Student: The target is a DUF6916 domain-containing protein from Gammaproteobacteria.

Target sequence: MEKYNFETLSTLLGQTLRTRVDDTEVEVEILDVARTATHGDKWDAFALYLKHQNDDVMFNQGIYEFSHPELGTAQLFVSPNSHEELEIIFSRRIQPQSEQ

Starting nanobody, numbered sequentially along the chain: DVQLVESGGGLVQAGGSLRLSCAASGFTIDDYMMYWGRQAPGKGREWVSGINDYTGRIAYASSVKGRFTISRDNAKNTLYLQMNNLKPEDTALYYCARVRVEGNEVDQYWGQGTQVTVSS

Predicted complex (target, then binder):
Amino acid sequence: MEKYNFETLSTLLGQTLRTRVDDTEVEVEILDVARTATHGDKWDAFALYLKHQNDDVMFNQGIYEFSHPELGTAQLFVSPNSHEELEIIFSRRIQPQSEQ
Amino acid sequence: DVQLVESGGGLVQAGGSLRLSCAASGFTIDDYMMYWGRQAPGKGREWVSGINDYTGRIAYASSVKGRFTISRDNAKNTLYLQMNNLKPEDTALYYCARVRVEGNEVDQYWGQGTQVTVSS
């Protein structure tokens, strides 16, 4: 899960993640990674955009398991933007270093 | 208590229009991703449209784009779906949902739905 971060995903544009929709294994391309409006001092936040071209598969909004040889496995909440494009929101709290 | 209460469904002829409402209580809708889904007879749930508060993005399923419009009224804490040029294949139970993502956790809640039936 922590390997799915902004800096690492940004180096992997054009590579694919594997997931499964029902009984079908699906490869999805890492299309883009962009900071979201909530990103700032308190939140490390970004959106991951994925693309697929499998006409037999329909993603729904929900949790899917993704894998990648370098990133490992993660359960991610998917929001479809279209039949082919998916959006995944990451929002992680930034802990203040001096406020232990 | 968190509640989402959908209303505005009914029977309408093809080509007609309906406006669905989703009244929220127990939370403020502008703090969440909000969406509409539907479930047709004998089919699984299908995402229809959503407002993603993290990105400011509004998105639609290809089957409804150009015909349906999602909106919200934060003062009334209510989500809307304007449905125009309805088709028989739009017949379904329509429900609204909220989602928030924090770290590894996904907080998702959805309502009971409102029936839309489009006659040919």

All the structures and outcomes we discuss are a model's predictions, plausible but not confirmed by measurement.

What does N52P do in the binder's CDR2?

Tutor: It is expected to hurt badly. The binder's Asn52 hydrogen-bonds to the target's Glu87 and rests against Ile89, and with proline the model finds no reliable binding arrangement. Proline cannot donate that hydrogen bond and also restricts the backbone, so either could be the cause. The starting design remains the parent, the one on which new mutations are made.

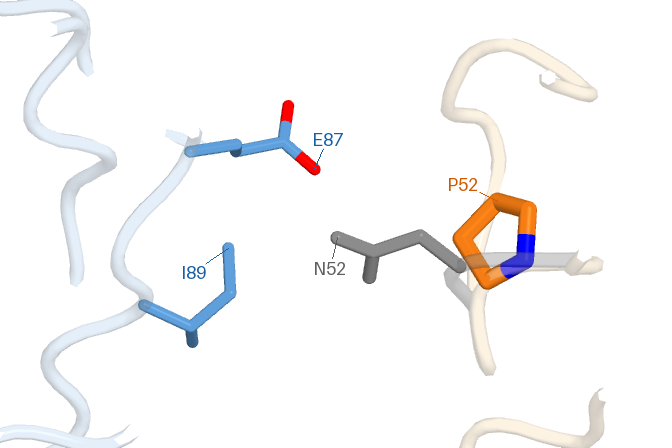
N52P overlaid on the parent's pose, with the old side chain in gray, the new one in orange and the target's Glu87 and Ile89 in blue. Dashes in these pictures mark polar contacts in a single prediction; the description keeps to bonds found in a majority of the models.

Student: How about V99F, in CDR3?

Tutor: Computed binding goes down sharply. The binder's Val99 makes a hydrophobic contact with the target's Phe77. Phenylalanine is hydrophobic too, yet the variant cannot be placed with confidence, perhaps because the ring needs more room than the site offers.

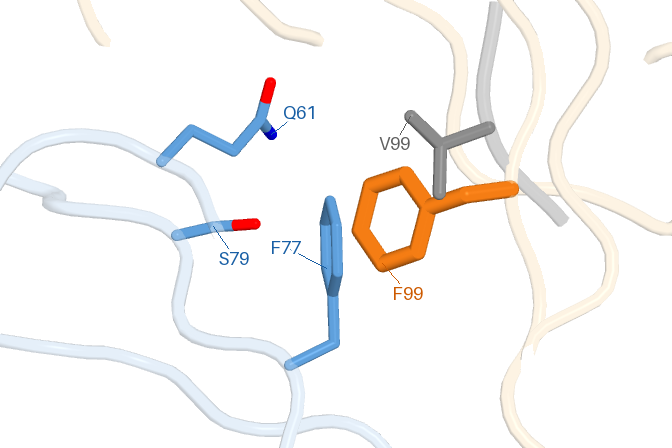
V99F beside the target's Gln61, Phe77 and Ser79.

Student: And R57H/V99S, which changes both CDR2 and CDR3?

Tutor: That pair is predicted to be very damaging. In the parent, Arg57 lies against the target's Asn81 and Val99 against Phe77, while the variant has no dependable pose. Histidine is shorter than arginine and mostly uncharged, and serine is a poor substitute for valine's nonpolar surface. This round cannot divide the blame between them.

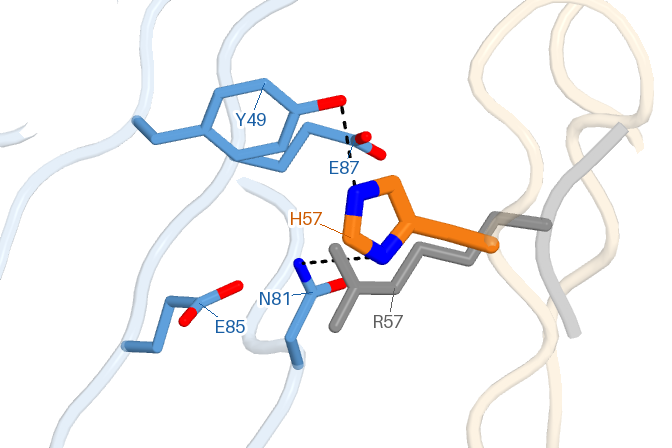
R57H with the target's Tyr49, Asn81, Glu85 and Glu87.

Student: What happens with E102T in CDR3?

Tutor: It is predicted to be tolerated, with no real gain, so the parent stays. Threonine leans on the target's Trp43 as the binder's Glu102 does, which suggests that this contact needs no negative charge. CDR2 contacts also shift: the binder's Thr55 gains a hydrogen bond to the target's Glu87, for instance, while Asn52 loses its packing against the target's Ile89.

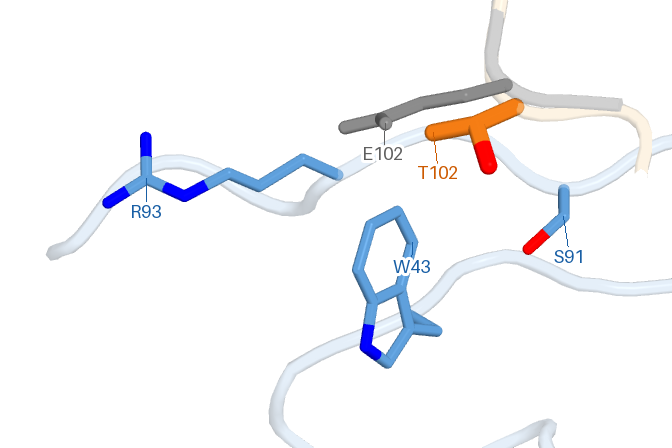
E102T near the target's Trp43, Ser91 and Arg93.

Student: What does the model make of T55N in CDR2?

Tutor: The predicted effect is strongly negative. The binder's Thr55 only grazes the target's Thr36, Ala47, Tyr49, Glu87 and Ile89, yet asparagine leaves no convincing complex. Such light contacts don't explain the size of the loss, though a position with these close neighbours may have little space to spare.

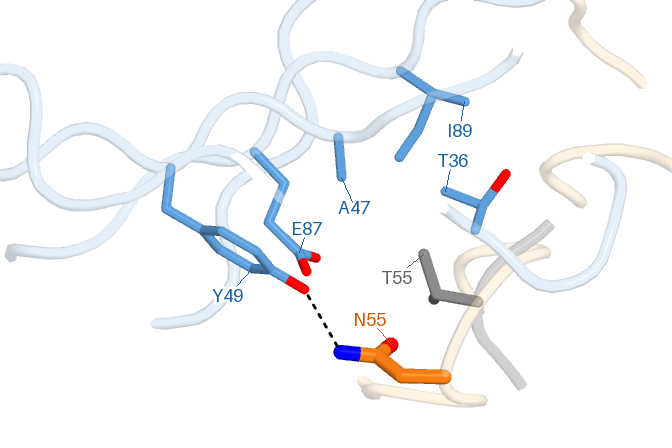
T55N among the target's Thr36, Ala47, Tyr49, Glu87 and Ile89.

Student: How does T55A/G103R fare?

Tutor: It is far less likely to bind, by the model. The backbone of the binder's Gly103, in CDR3, hydrogen-bonds to the backbone of Ser91 in a target strand, and the variant has no trustworthy pose. Arginine may bring unwelcome bulk and positive charge near the target's Arg92, while alanine removes the hydroxyl of the binder's Thr55. Either could matter.

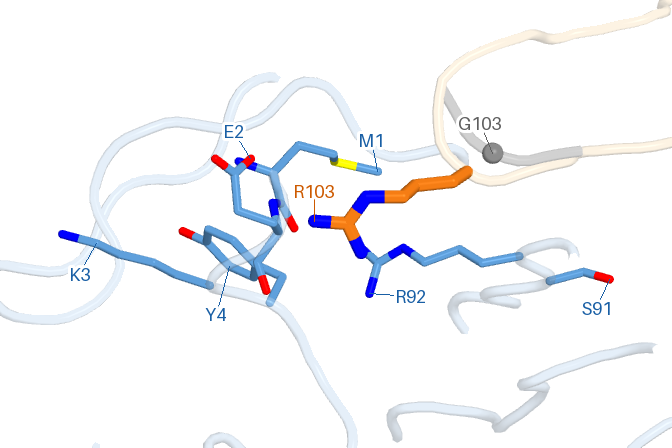
G103R overlaid on the parent's pose, with target residues including Met1, Lys3, Ser91 and Arg92.

Student: And N52D/G103S?

Tutor: Computed binding drops steeply, and the model cannot settle on a complex. Aspartate would replace the binder's hydrogen-bond donor to the target's Glu87 with a like charge, so repulsion is plausible. Serine could in principle keep the backbone bond to the target's Ser91, but its own effect isn't isolated here.

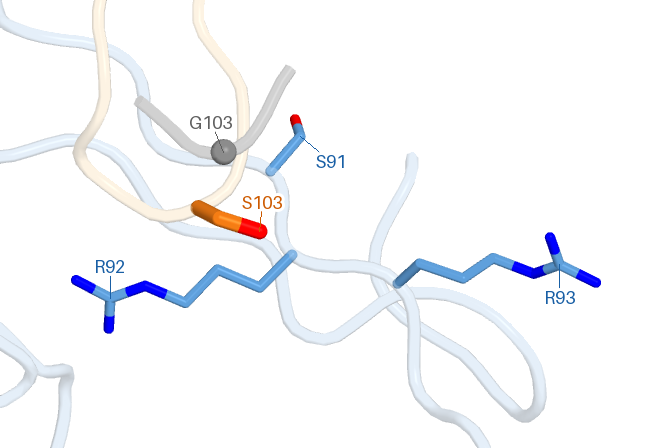
G103S alongside the target's Ser91, Arg92 and Arg93.

Student: What about A59K in CDR2?

Tutor: Computed binding is essentially unchanged. The binder's Ala59 only brushes the target's Pro80 and Asn81. Lysine packs against both, hydrogen-bonds to Ser79 and Asn81, and forms a salt bridge with Glu87, although the binder's Trp47 loses its contact with Pro80. The cost of immobilizing and desolvating a lysine may cancel the gains. The mutation is not kept.

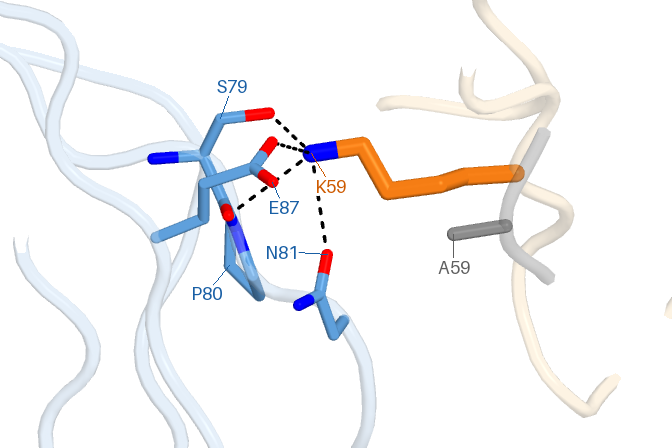
A59K with the target's Ser79, Pro80, Asn81 and Glu87.

Student: What does Y35F do in CDR1?

Tutor: It is expected to help, and this variant becomes the parent. The binder's Tyr35 lies against the target's Gln61, whereas phenylalanine, lacking the hydroxyl, meets the nonpolar ring of Phe77. CDR2 adjusts too: Thr55 gains a hydrogen bond to the target's Glu87, Arg57 moves from the target's Asn81 to Tyr49, and Ala59 settles against Asn81. The binder's Tyr54 loses its contact with the target's Ser91. Similar shifts accompany E102T without benefit, so they probably aren't the whole explanation.

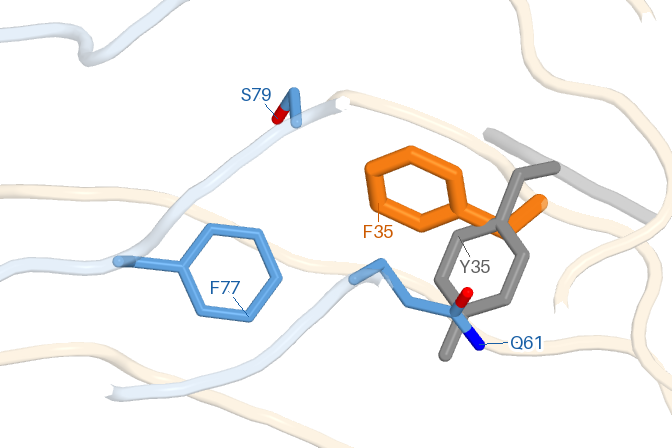
Y35F beside the target's Gln61, Phe77 and Ser79.

Student: On that parent, what is the effect of A59Q?

Tutor: The predicted effect is negative, so alanine stays. The binder's Ala59 now sits against the target's Asn81, while glutamine makes only glancing contact with Pro80 and Asn81. It seems to give up a snug fit without the compensating polar bonds that lysine makes there.

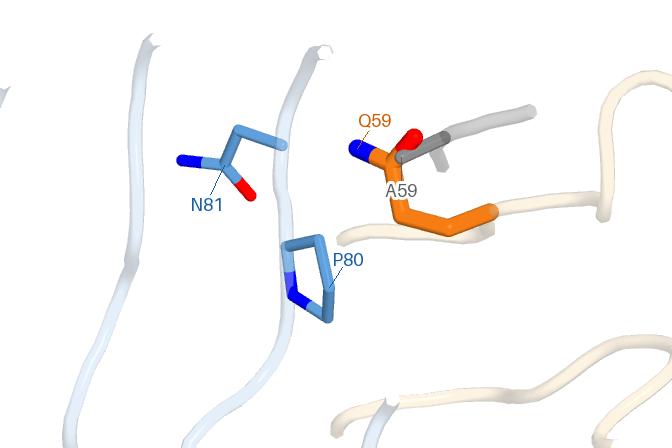
A59Q next to the target's Pro80 and Asn81.

Student: How does R57Y/E102M turn out?

Tutor: It is expected to hurt a great deal. In this parent, Arg57 lies along the target's Tyr49 and forms a salt bridge with Glu87, and the binder's Glu102 touches the target's Trp43. The variant yields no reliable pose. Tyrosine cannot make the salt bridge, and position 102 has already accepted threonine, so R57Y is the likelier cause, though methionine may contribute.

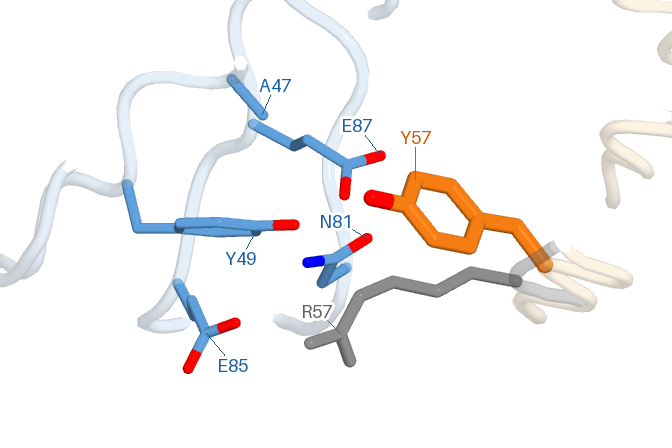
R57Y overlaid on the parent's pose, with the target's Ala47, Tyr49, Asn81, Glu85 and Glu87.

Student: And F35V/Y54L, across CDR1 and CDR2?

Tutor: By the model, this variant is much less likely to bind. The parent's Phe35 contacts the target's Phe77 and its Tyr54 contacts the target's Ile89. With smaller, branched side chains in place of both rings, no convincing complex emerges. Poorer shape matching is possible, but neither mutation can be singled out.

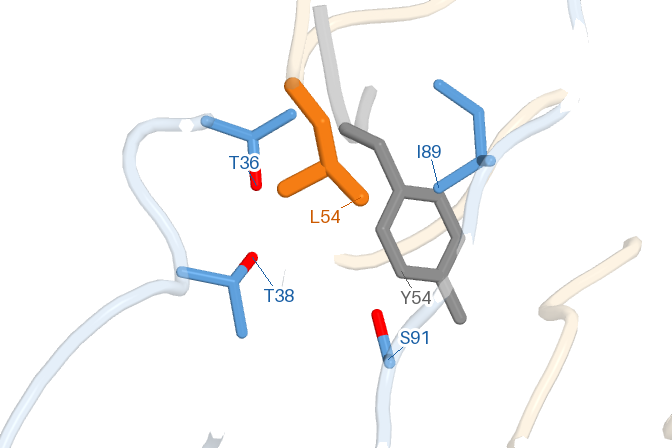
Y54L near the target's Thr36, Thr38, Ile89 and Ser91.

Student: What comes of T55Y/V106L?

Tutor: The pair is predicted to be severely damaging. The binder's Thr55 hydrogen-bonds to the target's Glu87, and Val106, in CDR3, rests on a hydrophobic patch formed by the target's Ile63 and Phe77. Both replacements are larger, so crowding at either site might explain why the model cannot place the variant reliably.

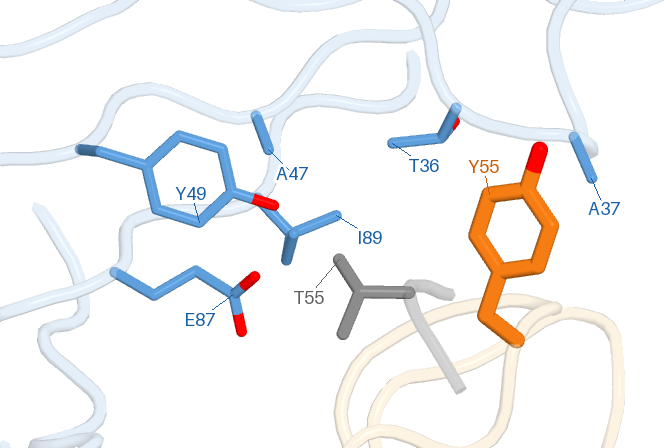
T55Y among the target's Thr36, Ala37, Ala47, Tyr49, Glu87 and Ile89.

Student: What about V101F in CDR3?

Tutor: Computed binding goes down a long way. The binder's Val101 only skims the target's Ile89 and Ser91, and with phenylalanine the pose becomes uncertain. Light contact need not mean there is an empty pocket: the ring may collide with the target or reshape CDR3.

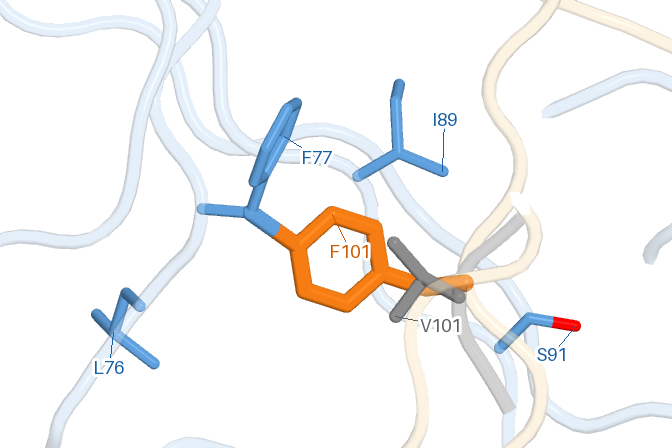
V101F with the target's Leu76, Phe77, Ile89 and Ser91.

Student: And G103D/N104D, in the same loop?

Tutor: The predicted effect is strongly positive, and both mutations enter the parent. The binder's Asp103 keeps the backbone bond to the target's Ser91, and adds a salt bridge with Arg93, packing against it and hydrogen-bonding to its backbone. The binder's Asp104 retains asparagine's contact with the target's Met1 and gains packing and a salt bridge with Arg92. The framework's Trp47 also reaches the target's Ser82. Matching adjacent arginines with acidic side chains probably drives the gain, though each aspartate's share is unknown.

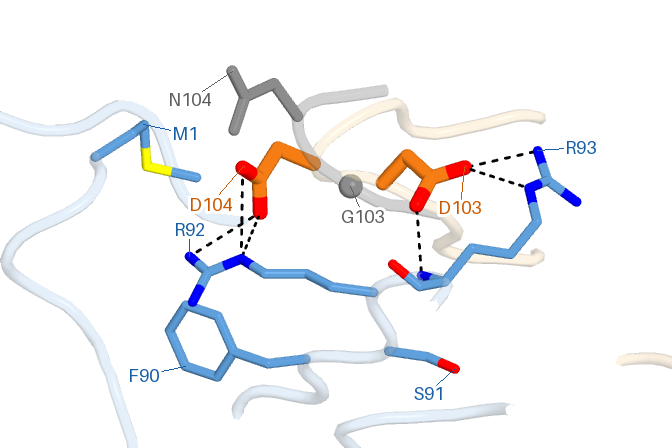
G103D/N104D with the target's Met1, Phe90, Ser91, Arg92 and Arg93.

Student: What does R57L do from there?

Tutor: It is expected to hurt substantially. Leucine preserves the contact with the target's Tyr49 but loses the salt bridge to Glu87. Elsewhere, the binder's Tyr54 picks up the target's Thr38, and its Trp47 lets go of Ser82. Since this is a lone mutation, it suggests that packing is not enough at position 57 and that arginine's charge matters.

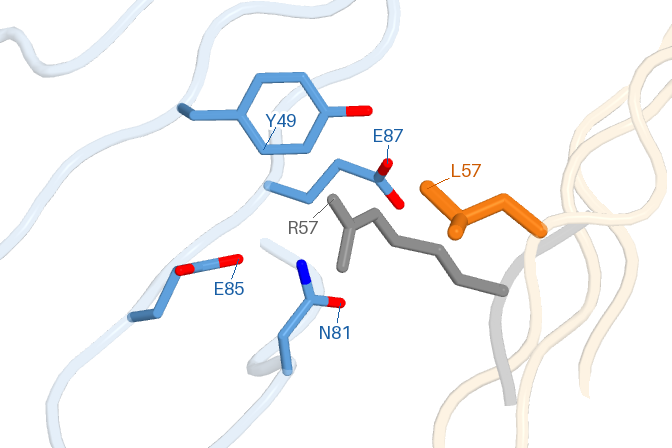
R57L beside the target's Tyr49, Asn81, Glu85 and Glu87.

Student: How does F35N/Y54K compare with the parent?

Tutor: It is predicted to be advantageous and is carried forward. The binder's Phe35, which in this parent rests against the target's Gln61, gives way to an asparagine that hydrogen-bonds to it. The binder's Lys54 keeps tyrosine's contact with the target's Ile89, presumably through its hydrocarbon stem. The gain comes despite the binder's Trp47 losing the target's Ser82, and its Glu102 losing a salt bridge to Arg93. The new hydrogen bond may be responsible, but the mutations aren't tested separately. Evidently the loss with F35V/Y54L does not mean these positions require rings.

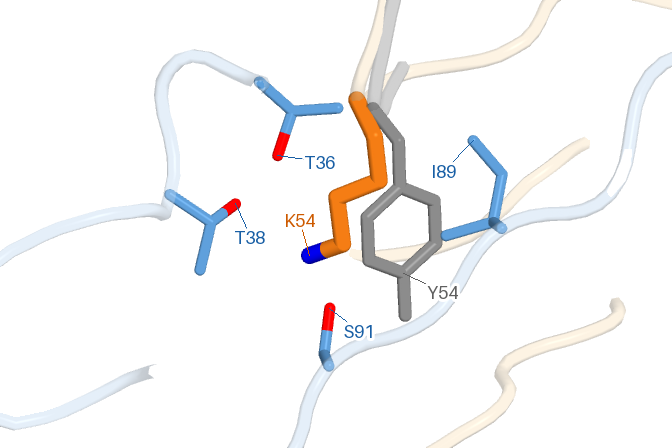
Y54K near the target's Thr36, Thr38, Ile89 and Ser91.

Student: What is the outcome for T55D?

Tutor: Computed binding falls sharply. The binder's Thr55 packs against the target's Glu87 and hydrogen-bonds to it, while aspartate holds no lasting contact with the target. A hydroxyl can donate a hydrogen bond to that carboxylate, whereas another carboxylate is probably repelled.

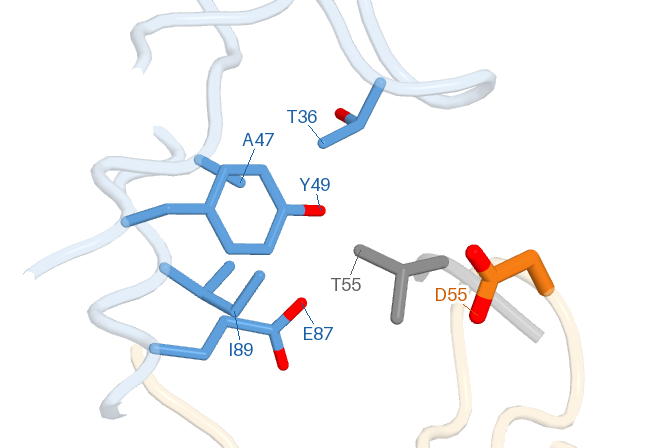
T55D among the target's Thr36, Ala47, Tyr49, Glu87 and Ile89.

Student: And T55A/V99W?

Tutor: That combination is predicted to be highly damaging, so the parent stands. Alanine gives up the hydrogen bond to the target's Glu87 and finds no stable contact in its place. Tryptophan keeps valine's contact with the target's Phe77 and extends to Ser79 and Ile89, but the binder's Met33 loses its own contact with Phe77. The missing bond, crowding by the large ring, or both could account for the result.

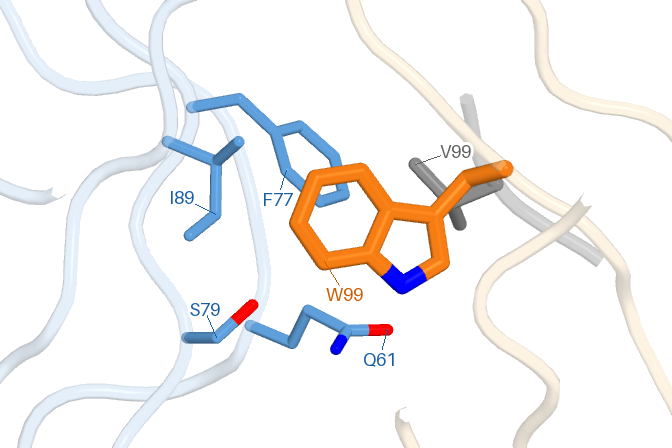
V99W with the target's Gln61, Phe77, Ser79 and Ile89.

Student: Which design comes out best overall?

Tutor: The one carrying Y35N/Y54K/G103D/N104D relative to the start, with position 35 passing through phenylalanine on the way. By the model, it is far more likely to bind than the starting nanobody, and its interface is predicted with confidence.

Its sequence is: DVQLVESGGGLVQAGGSLRLSCAASGFTIDDYMMNWGRQAPGKGREWVSGINDKTGRIAYASSVKGRFTISRDNAKNTLYLQMNNLKPEDTALYYCARVRVEDDEVDQYWGQGTQVTVSS

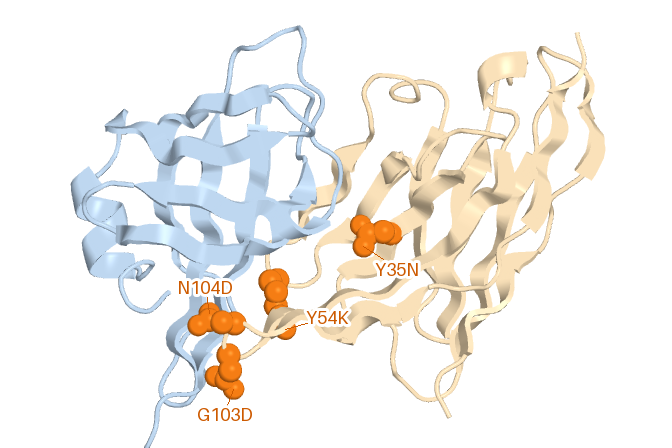
The whole final complex, with the target in pale blue, the binder in pale orange and the side chains that differ from the start as orange spheres.

Student: So what does this target want from a binder?

Tutor: The predictions favor matched charges around a closely fitted hydrophobic patch. In CDR3, they favor aspartates at 103 and 104, facing the target's Arg92 and Arg93. In the best design, Asp103 hydrogen-bonds to the target's backbone at Ser91 and Arg93, while Asp104 forms a salt bridge with Arg92 and touches Met1.

The target's Glu87 calls for the opposite chemistry from CDR2: compact hydrogen-bond donors in Asn52 and Thr55, and a positive charge in Arg57, which also lies along the target's Tyr49.

The target's Phe77 is covered by the binder's Met33, Val99, Val101 and Val106, all nonpolar and of modest size. Nearby, the binder's Asn35 hydrogen-bonds to the target's Gln61, and framework residues Arg45 and Trp47 hold the target's Asn60 through backbone hydrogen bonds. There is some latitude elsewhere in the binder: tyrosine or lysine at 54 can cover the target's Ile89, glutamate or threonine at 102 can meet Trp43, and position 59 accepts alanine or lysine, though glutamine does worse.

The predictions argue against aromatic rings at binder positions 99 and 101, proline at 52, acidic side chains facing Glu87, and replacing Thr55 or Arg57. They favor side chains that suit the local charge and space over those that simply touch more of the target.